The starting design is a 90-residue minibinder that rests a helix, a strand and a loop against the YlqD protein from Bacillaceae.

Target sequence: MQIIKKVAVKHVLTERMREKMMSDLKKDQERLEKEIEQLRFQMQKQLKSVETIRRSGEIRERFHKEIDKRKDKIHSSDFQRSQLEQLPLHSEISSGYVDAMEEIEEGAEWPSPEQEIVVRDGEIIKIRQNRTDNDDGMV

Starting binder sequence: MIKRTFELEVNGEKPTVFAELHVEDGVPTVDVIVETRDPDDGELETFSFTIDGKYLESDDPDETLDEALERLARQYAEFYQFLRRFINNN

Modelled complex:
């Protein structure tokens, strides 16, 4: 009898992958920094045309809210870059599941052992089973 | 050893994060397990981090240990989201 089971997919953190991630994080941070500069410039332009303290306060609050959103994203990017540098190379990162067919018979272990596919730079390098521990300690 | 569980909301996802503080020979470490559901297939995904206890420190003198653990939990949930997103897009 055949059943459908989920098989975990894991990706190996290679130097190439880490360098690409670091590059993507840096590019995103540079984009966010440019957006902050643009927001500050636009805010100063609008402030020059207002006549009242109330309107000035409304403009500042609106722009500061948008600037703070970008600063928060930059802070997150800084943390992620720091942690990416410390994450050991060749760590396996869970990335989802695929469906697989498995043949089952009377006497088989239940639940069936979990299976994993390990991918490195677009290549399946290993297919393995995580078996449950043998229950040798029965009393 | 100190164990905490955080049910968070991070970037539109609702991860559960388990944090365990261990101190061995005066050296603190934090084991963090991030549990989340894949938005595409709904399956539960997990990833574990072992973190140097120095990351519990902050410039806020009023931050409690529970608050520091939650801060790390949120940060590592977001980091795992980044890792998954990168892999799925590349």
């Amino acid at each position: 009898m055949q059943i459908i089971k989920k098989v975990a997919v894991k990706h190996v953190l290679t130097e190439r992958m880490r360098e690409k991630m670091m590059s993507d994080l840096k590019k995103d941070q540079e984009r966010l920094e440019k957006e902050i500069e643009q927001l500050r410039f636009q805010m100063q332009k609008q402030l020059k045309s207002v006549e009242t303290i109330r309107r000035s306060g409304e403009i500042r609050e609106r722009f500061h809210k948008e600037i703070d959103k970008r600063k928060d994203k930059i802070h997150s990017s800084d943390f992620q870059r720091s942690q990416l540098e410390q994450l050991p190379l060749h760590s396996e990162i869970s990335s989802g599941y695929v469906d697989a067919m498995e043949e089952i018979e009377e006497g088989a272990e239940w639940p069936s052992p979990e299976q994993e596919i390990v991918v490195r730079d677009g290549e399946i390098i290993k297919i393995r089973q995580n078996r449950t521990d043998n229950d040798d300690g029965m009393v | 050893m100190i164990k905490r569980t955080f049910e968070l909301e991070v970037n539109g996802e609702k991860p559960t994060v388990f944090a365990e503080l261990h101190v061995e020979d005066g050296v603190p470490t934090v084991d963090v397990i991030v549990e989340t559901r894949d938005p595409d297939d709904g399956e539960l995904e997990t990833f574990s981090f072992t973190i140097d206890g120095k990351y519990l420190e902050s410039d806020d003198p009023d931050e409690t240990l529970d608050e520091a653990l939650e801060r790390l939990a949120r940060q590592y949930a977001e980091f795992y989201q980044f890792l998954r997103r990168f892999i799925n897009n590349n």

The binder's helix supplies most of the interface. Its Phe79, Phe82, Leu83, Phe86 and Ile87 cover a largely nonpolar surface that includes target Met17, Met21, Leu25, Leu84, Leu87 and Ile93, while its Gln75 and Tyr76 meet the target's own Phe79. From the binder's strand, Glu43 reaches target Lys6 and Phe47 reaches target Ile93, and from its loop, Tyr55 hydrogen-bonds to target Gln86. All structures here are computed, and the effect of each change is inferred from those predictions, not measured.

Does E78D, in the binder's helix, favour or disfavour binding to the target?

Prediction: It strongly disfavours binding. Binder Glu78 hydrogen-bonds to target Ser76. Aspartate keeps the charge but is one carbon shorter, so it may fall short of the serine. The variant cannot be placed reliably on the target, which leaves that explanation tentative. The starting design remains the incumbent, the best so far and the basis for the next trial.

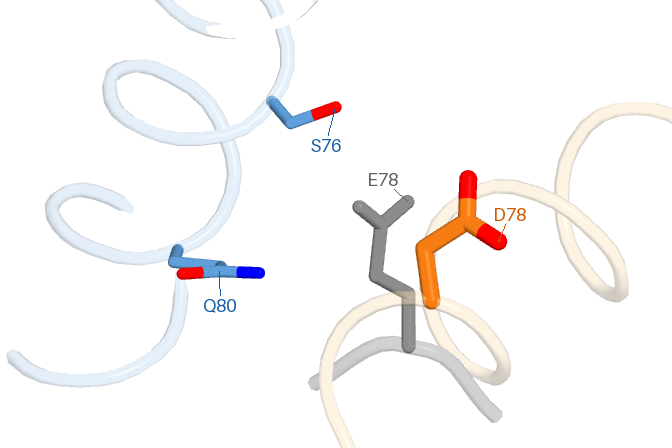
E78D laid onto the earlier design's pose, with the old side chain in gray, the new one in orange, and target Ser76 and Gln80 in blue. In every panel, a dashed line is a polar contact in that particular model; the description keeps to bonds found in a majority of the models.

Would E78N tighten or loosen the grip on the target?

Prediction: Loosen it. Binder Asn78 lacks the bond to target Ser76 and only grazes target Phe79 and Gln80. The binder shifts, pairing the backbone of its Ser48 with target Ser94 but losing the bond from its Tyr55 to target Gln86. Both shorter side chains do worse, charged or neutral, which suggests that reach matters. Glu78 stays.

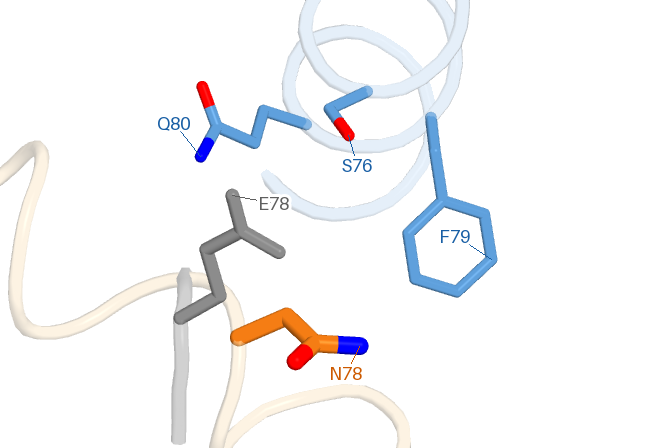
E78N beside target Ser76, Phe79 and Gln80.

Does F86W, further along the helix, compromise recognition of the target?

Prediction: No, recognition improves greatly. Like phenylalanine, binder Trp86 lies against target Met17, Lys20 and Met21, but it also hydrogen-bonds to target Asp24. The indole probably suits this spot because it offers both a broad nonpolar face and an NH for the neighbouring carboxylate. Binder Phe47 also gains contact with target Leu87, and this variant becomes the incumbent.

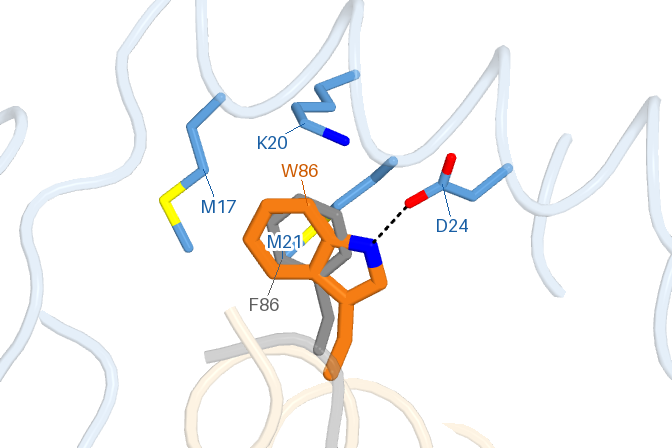
F86W among target Met17, Lys20, Met21 and Asp24.

Is binding favoured or disfavoured by I87V, at the next helix position?

Prediction: Neither, to any clear degree. Binder Ile87 touches target His11, Met17, Ile93 and Ser95, and the smaller valine keeps all but Met17. Changes elsewhere may offset one another: binder Leu83 picks up target Leu87, for example, while binder Tyr80 loses its bond to the backbone of target Ser94. The incumbent keeps isoleucine.

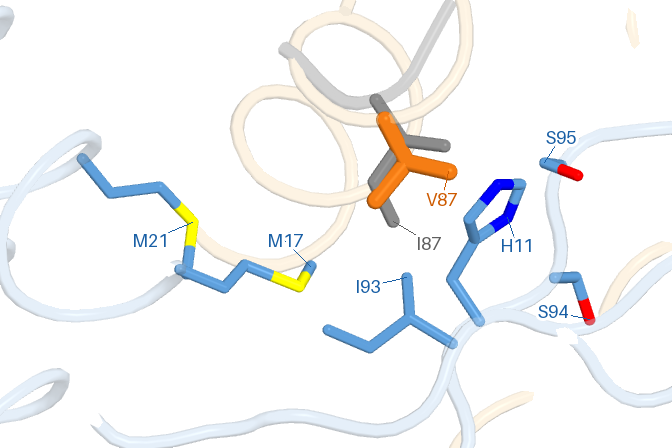
I87V with target His11, Met17, Ile93 and Ser95.

Would I87S make the hold on the target tighter or looser?

Prediction: Much looser. Of isoleucine's partners, binder Ser87 retains only target Ser95, and the binder's strand loses its hydrogen bonds to target Gly96 and Tyr97. A small polar side chain probably leaves unfilled the space that isoleucine occupies between the target's helix and strands. The change is dropped.

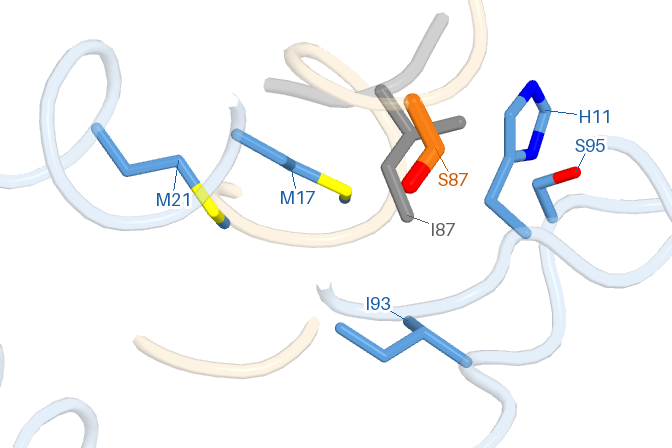
I87S near target His11, Met17, Ile93 and Ser95.

Is recognition compromised by R84Y, also in the helix?

Prediction: Yes, severely. In the incumbent, binder Arg84 rests on target Ser95 and makes a backbone hydrogen bond with it. Tyrosine keeps the contact without the bond, and the binder also loses hydrogen bonds to target Ser76, Gln86 and Tyr97. A rigid ring may disturb the binder's seating where a flexible arginine fits. Arg84 stays.

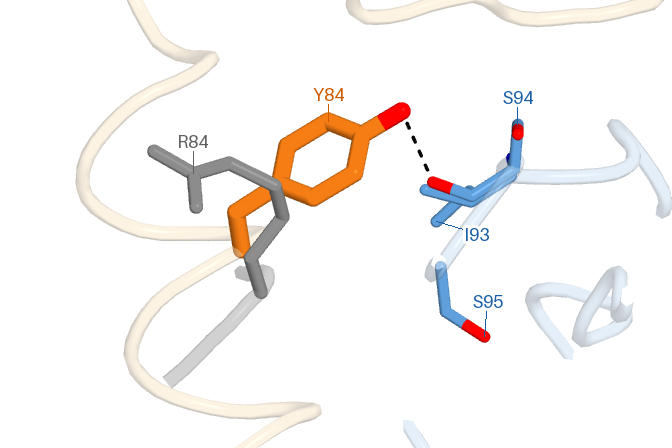
R84Y alongside target Ile93, Ser94 and Ser95.

Does I87T work for or against binding?

Prediction: It works against binding. Binder Thr87 still meets target His11 and Ser95 but gives up Met17 and Ile93, and the strand's bonds to target Gly96 and Tyr97 again disappear. Threonine is shaped much like valine, with a hydroxyl in place of a methyl, so the comparison points to a need for nonpolar contact with target Ile93. The incumbent stands.

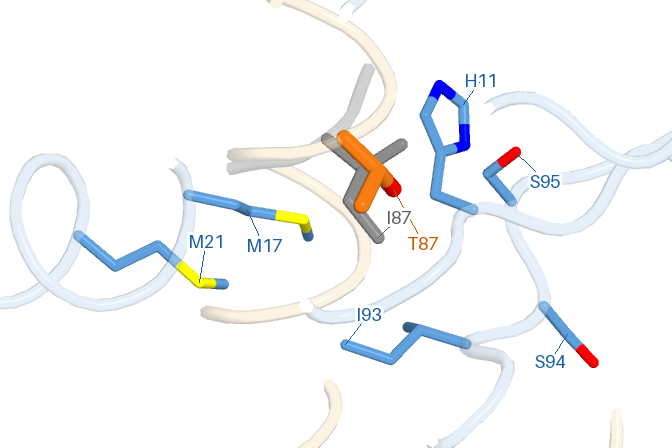
I87T shown with target His11, Met17, Ile93 and Ser95.

Would F49I, in the binder's strand, tighten or loosen the grip?

Prediction: Loosen it considerably. Binder Phe49 leans on target Leu87 in the incumbent, whereas isoleucine scarcely reaches it. Further along, the strand loses contact with target Lys6 and its bonds to target Gly96 and Tyr97. A side chain that branches next to the backbone may alter how the whole strand lies. The change is not kept.

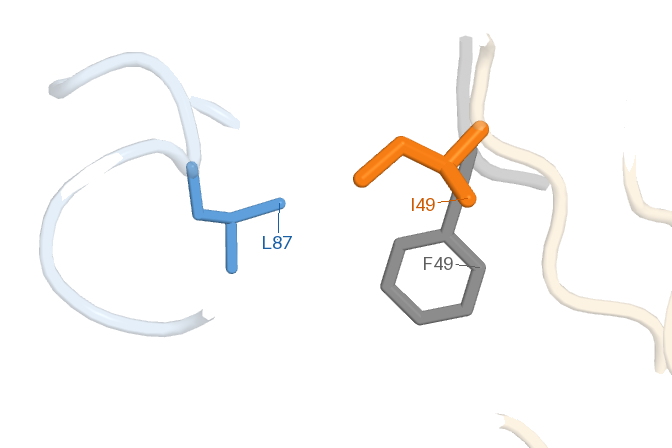
F49I and target Leu87.

Does E43R, on the same strand, compromise recognition?

Prediction: No, recognition is essentially unaffected. Glutamate and arginine both lie against target Lys6 and Tyr97. Reversing a charge beside a lysine might seem costly, but this contact probably depends more on the carbon stem that both side chains have. The incumbent keeps Glu43.

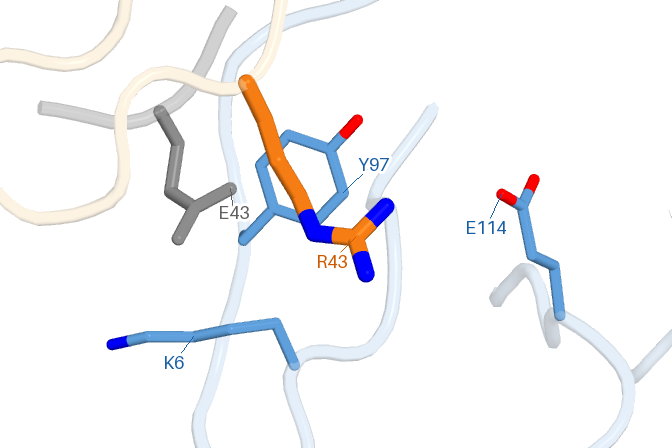
E43R near target Lys6, Tyr97 and Glu114.

Does W86M favour or disfavour binding?

Prediction: It disfavours binding. Binder Met86 touches target Lys20, Met21 and Asp24, but it loses target Met17 and has no side-chain donor for the aspartate. Binder Phe82 also parts from target Gln80. As with phenylalanine, nonpolar contact alone appears to offer less than the indole does, so Trp86 stays.

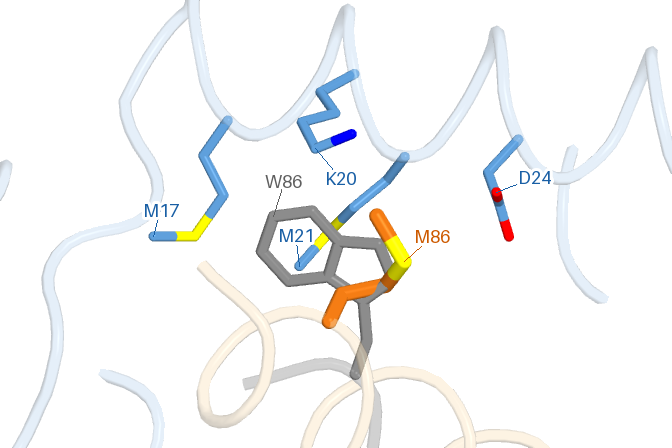
W86M among target Met17, Lys20, Met21 and Asp24.

Would Q75K, earlier in the helix, strengthen or weaken the grip?

Prediction: Neither, likely. Binder Gln75 lies against the ring of target Phe79, and lysine does the same. Either can present a run of methylene groups to the ring, so the tip seems to matter little. The incumbent is unchanged.

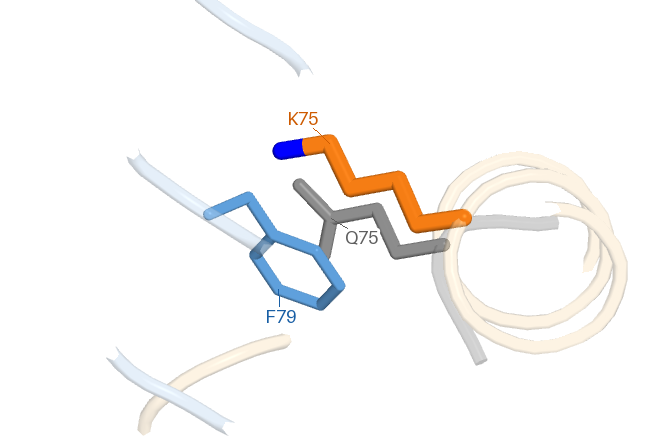
Q75K beside target Phe79.

Does E45L, in the strand, impair recognition of the target?

Prediction: No, recognition improves. Binder Glu45 touches target Ser95 and hydrogen-bonds to the backbone of target Gly96. Leucine trades these for close contact with target Gly96 and Tyr97. A glycine next to an aromatic ring plausibly suits a nonpolar partner, which avoids the cost of stripping water from a carboxylate. The incumbent now carries F86W+E45L.

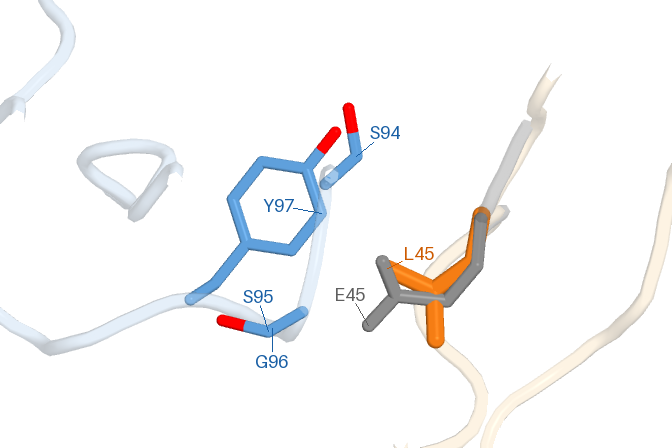
E45L along target Ser94, Ser95, Gly96 and Tyr97.

Is F47M, nearby on the strand, favourable or unfavourable for binding?

Prediction: It is about neutral. Binder Met47 covers target Leu87 and Ile93 as phenylalanine does, suggesting that nonpolar bulk serves here with or without a ring. Binder Asp41 gains a salt bridge to target Lys6, and binder Leu45 adds target Ser94 and Ser95, with no evident benefit. Phe47 stays.

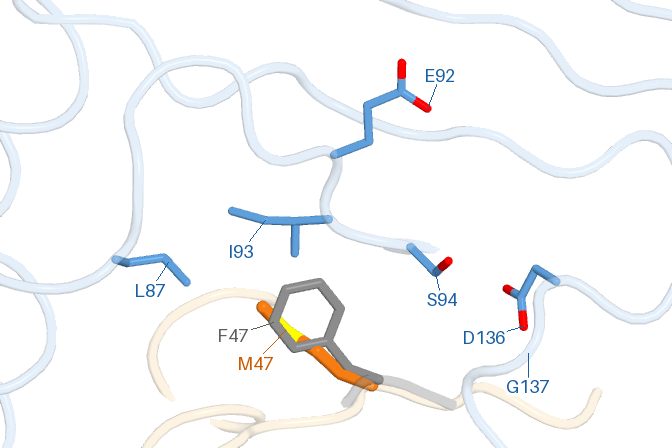
F47M with target Leu87, Glu92, Ile93 and Ser94.

Would F79W, in the binder's helix, tighten or loosen its hold?

Prediction: Loosen it. Binder Phe79 nestles among target Gln80, Gln83, Leu84 and Leu87. Tryptophan loses Leu87 and adds no hydrogen bond, so the larger ring is probably a poorer fit for this stretch of helix. New contacts from binder Asp41 to target Lys6 and from binder Leu83 to target Leu87 do not compensate, and the change is dropped.

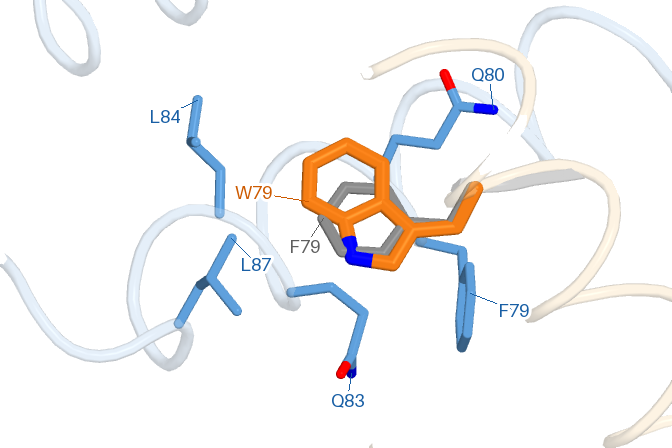
Binder change F79W among target Phe79, Gln80, Gln83, Leu84 and Leu87.

Does recognition suffer with S48Q, in the strand?

Prediction: No, it stays much the same. Binder Ser48 touches Met138 near the end of the target chain, while glutamine finds no lasting partner. That contact with the tail appears to contribute little. The incumbent keeps serine.

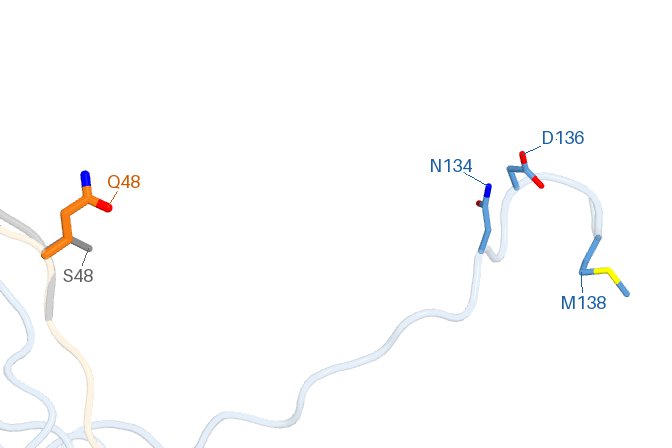
S48Q shown with target Asn134, Asp136 and Met138.

Does Y55K, in the binder's loop, favour or disfavour binding?

Prediction: It does neither appreciably. Binder Tyr55 hydrogen-bonds to target Gln83 and Gln86 in the incumbent, and lysine bonds to the same glutamines. A long side chain ending in a donor seems sufficient. With no clear gain, Tyr55 stays.

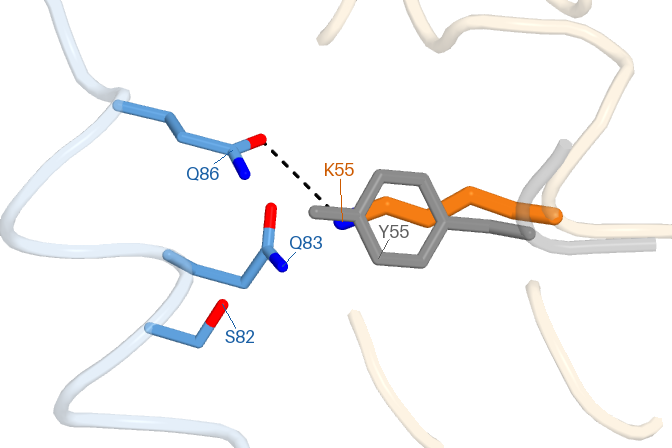
Y55K beside target Ser82, Gln83 and Gln86.

Would F49N tighten or loosen the grip on the target?

Prediction: Tighten it. In the present incumbent, binder Phe49 no longer has a consistent partner on the target, and asparagine only brushes target Leu87, so local contacts do not explain the gain. Elsewhere, binder Leu45, Tyr55 and Leu72 gain contact with target Ser94, Ser82 and Phe79 respectively, while binder Tyr76 loses its bond to target Gln83. Position 49 may act through the way the binder settles, although isoleucine and asparagine are tried on different incumbents and cannot be compared directly. F49N joins the incumbent.

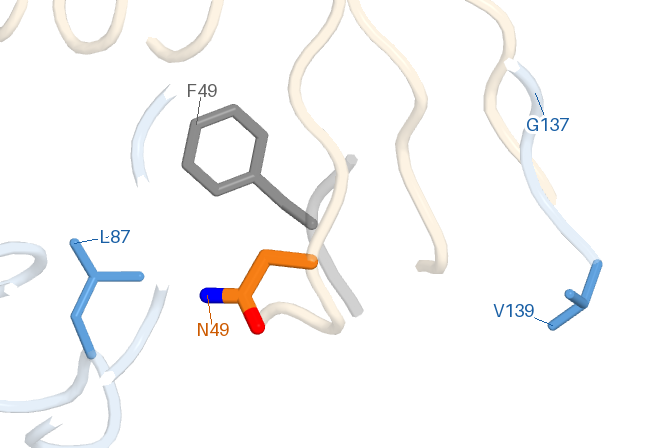
F49N shown with target Leu87, Gly137 and Val139.

Does N88F, near the end of the helix, compromise recognition?

Prediction: No, recognition is about the same. Binder Asn88 only skims target Ser95, and phenylalanine makes no persistent contact. At the rim of the interface, the ring seems to have nothing to cover. The incumbent stands.

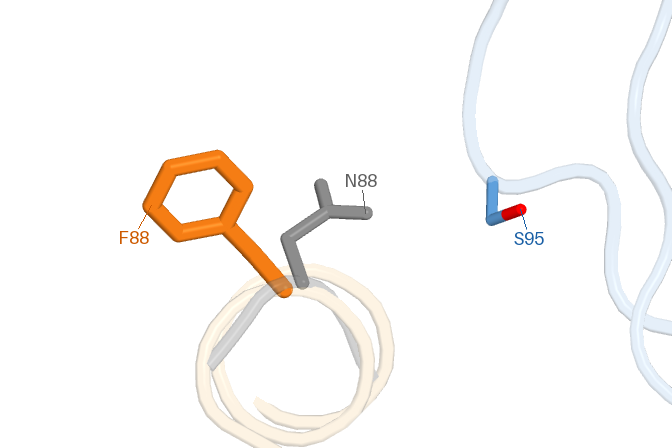
N88F and target Ser95.

The best design overall carries E45L+F49N+F86W. Its interface is modelled with confidence, and it is predicted to bind far better than the start.

Final binder sequence: MIKRTFELEVNGEKPTVFAELHVEDGVPTVDVIVETRDPDDGELLTFSNTIDGKYLESDDPDETLDEALERLARQYAEFYQFLRRWINNN

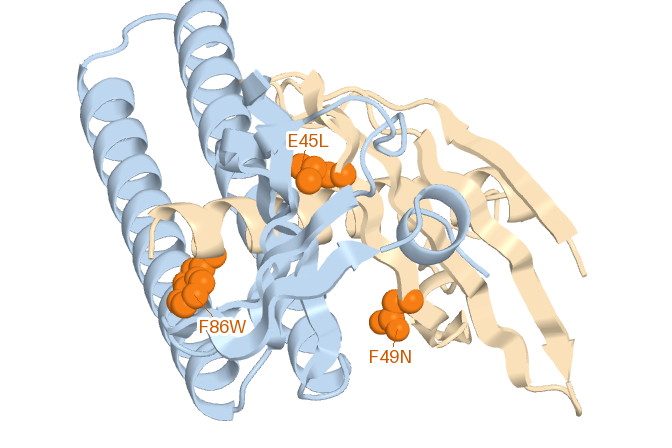
The final complex, with the target in pale blue, the binder in pale orange, and the side chains from E45L+F49N+F86W as orange spheres.

What, then, does this target want from a binder? The predictions favour a helix with a closely fitted nonpolar face, made of binder Phe79, Phe82, Leu83, Trp86 and Ile87. Tryptophan is preferred at binder position 86, where it covers target Met17 and Met21 and bonds to Asp24, and position 87 calls for isoleucine or valine. Around that face, the predictions favour keeping binder Glu78 within reach of target Ser76 and binder Arg84 against target Ser95. Binder Tyr76 and Tyr80 also make contacts, but like Phe82 and Leu83 they are never varied.

On the binder's strand, the predictions favour leucine at 45 over target Gly96 and Tyr97, beside the backbone bond made by binder Leu44. Phenylalanine or methionine serves at 47, and asparagine helps at 49 with Leu45 present. Binder positions 43, 48, 55, 75 and 88 tolerate the replacements tried. The choices expected to weaken binding are a shorter side chain at 78, tryptophan at 79, tyrosine at 84, methionine or phenylalanine in place of Trp86, a small polar residue at 87, and isoleucine at 49.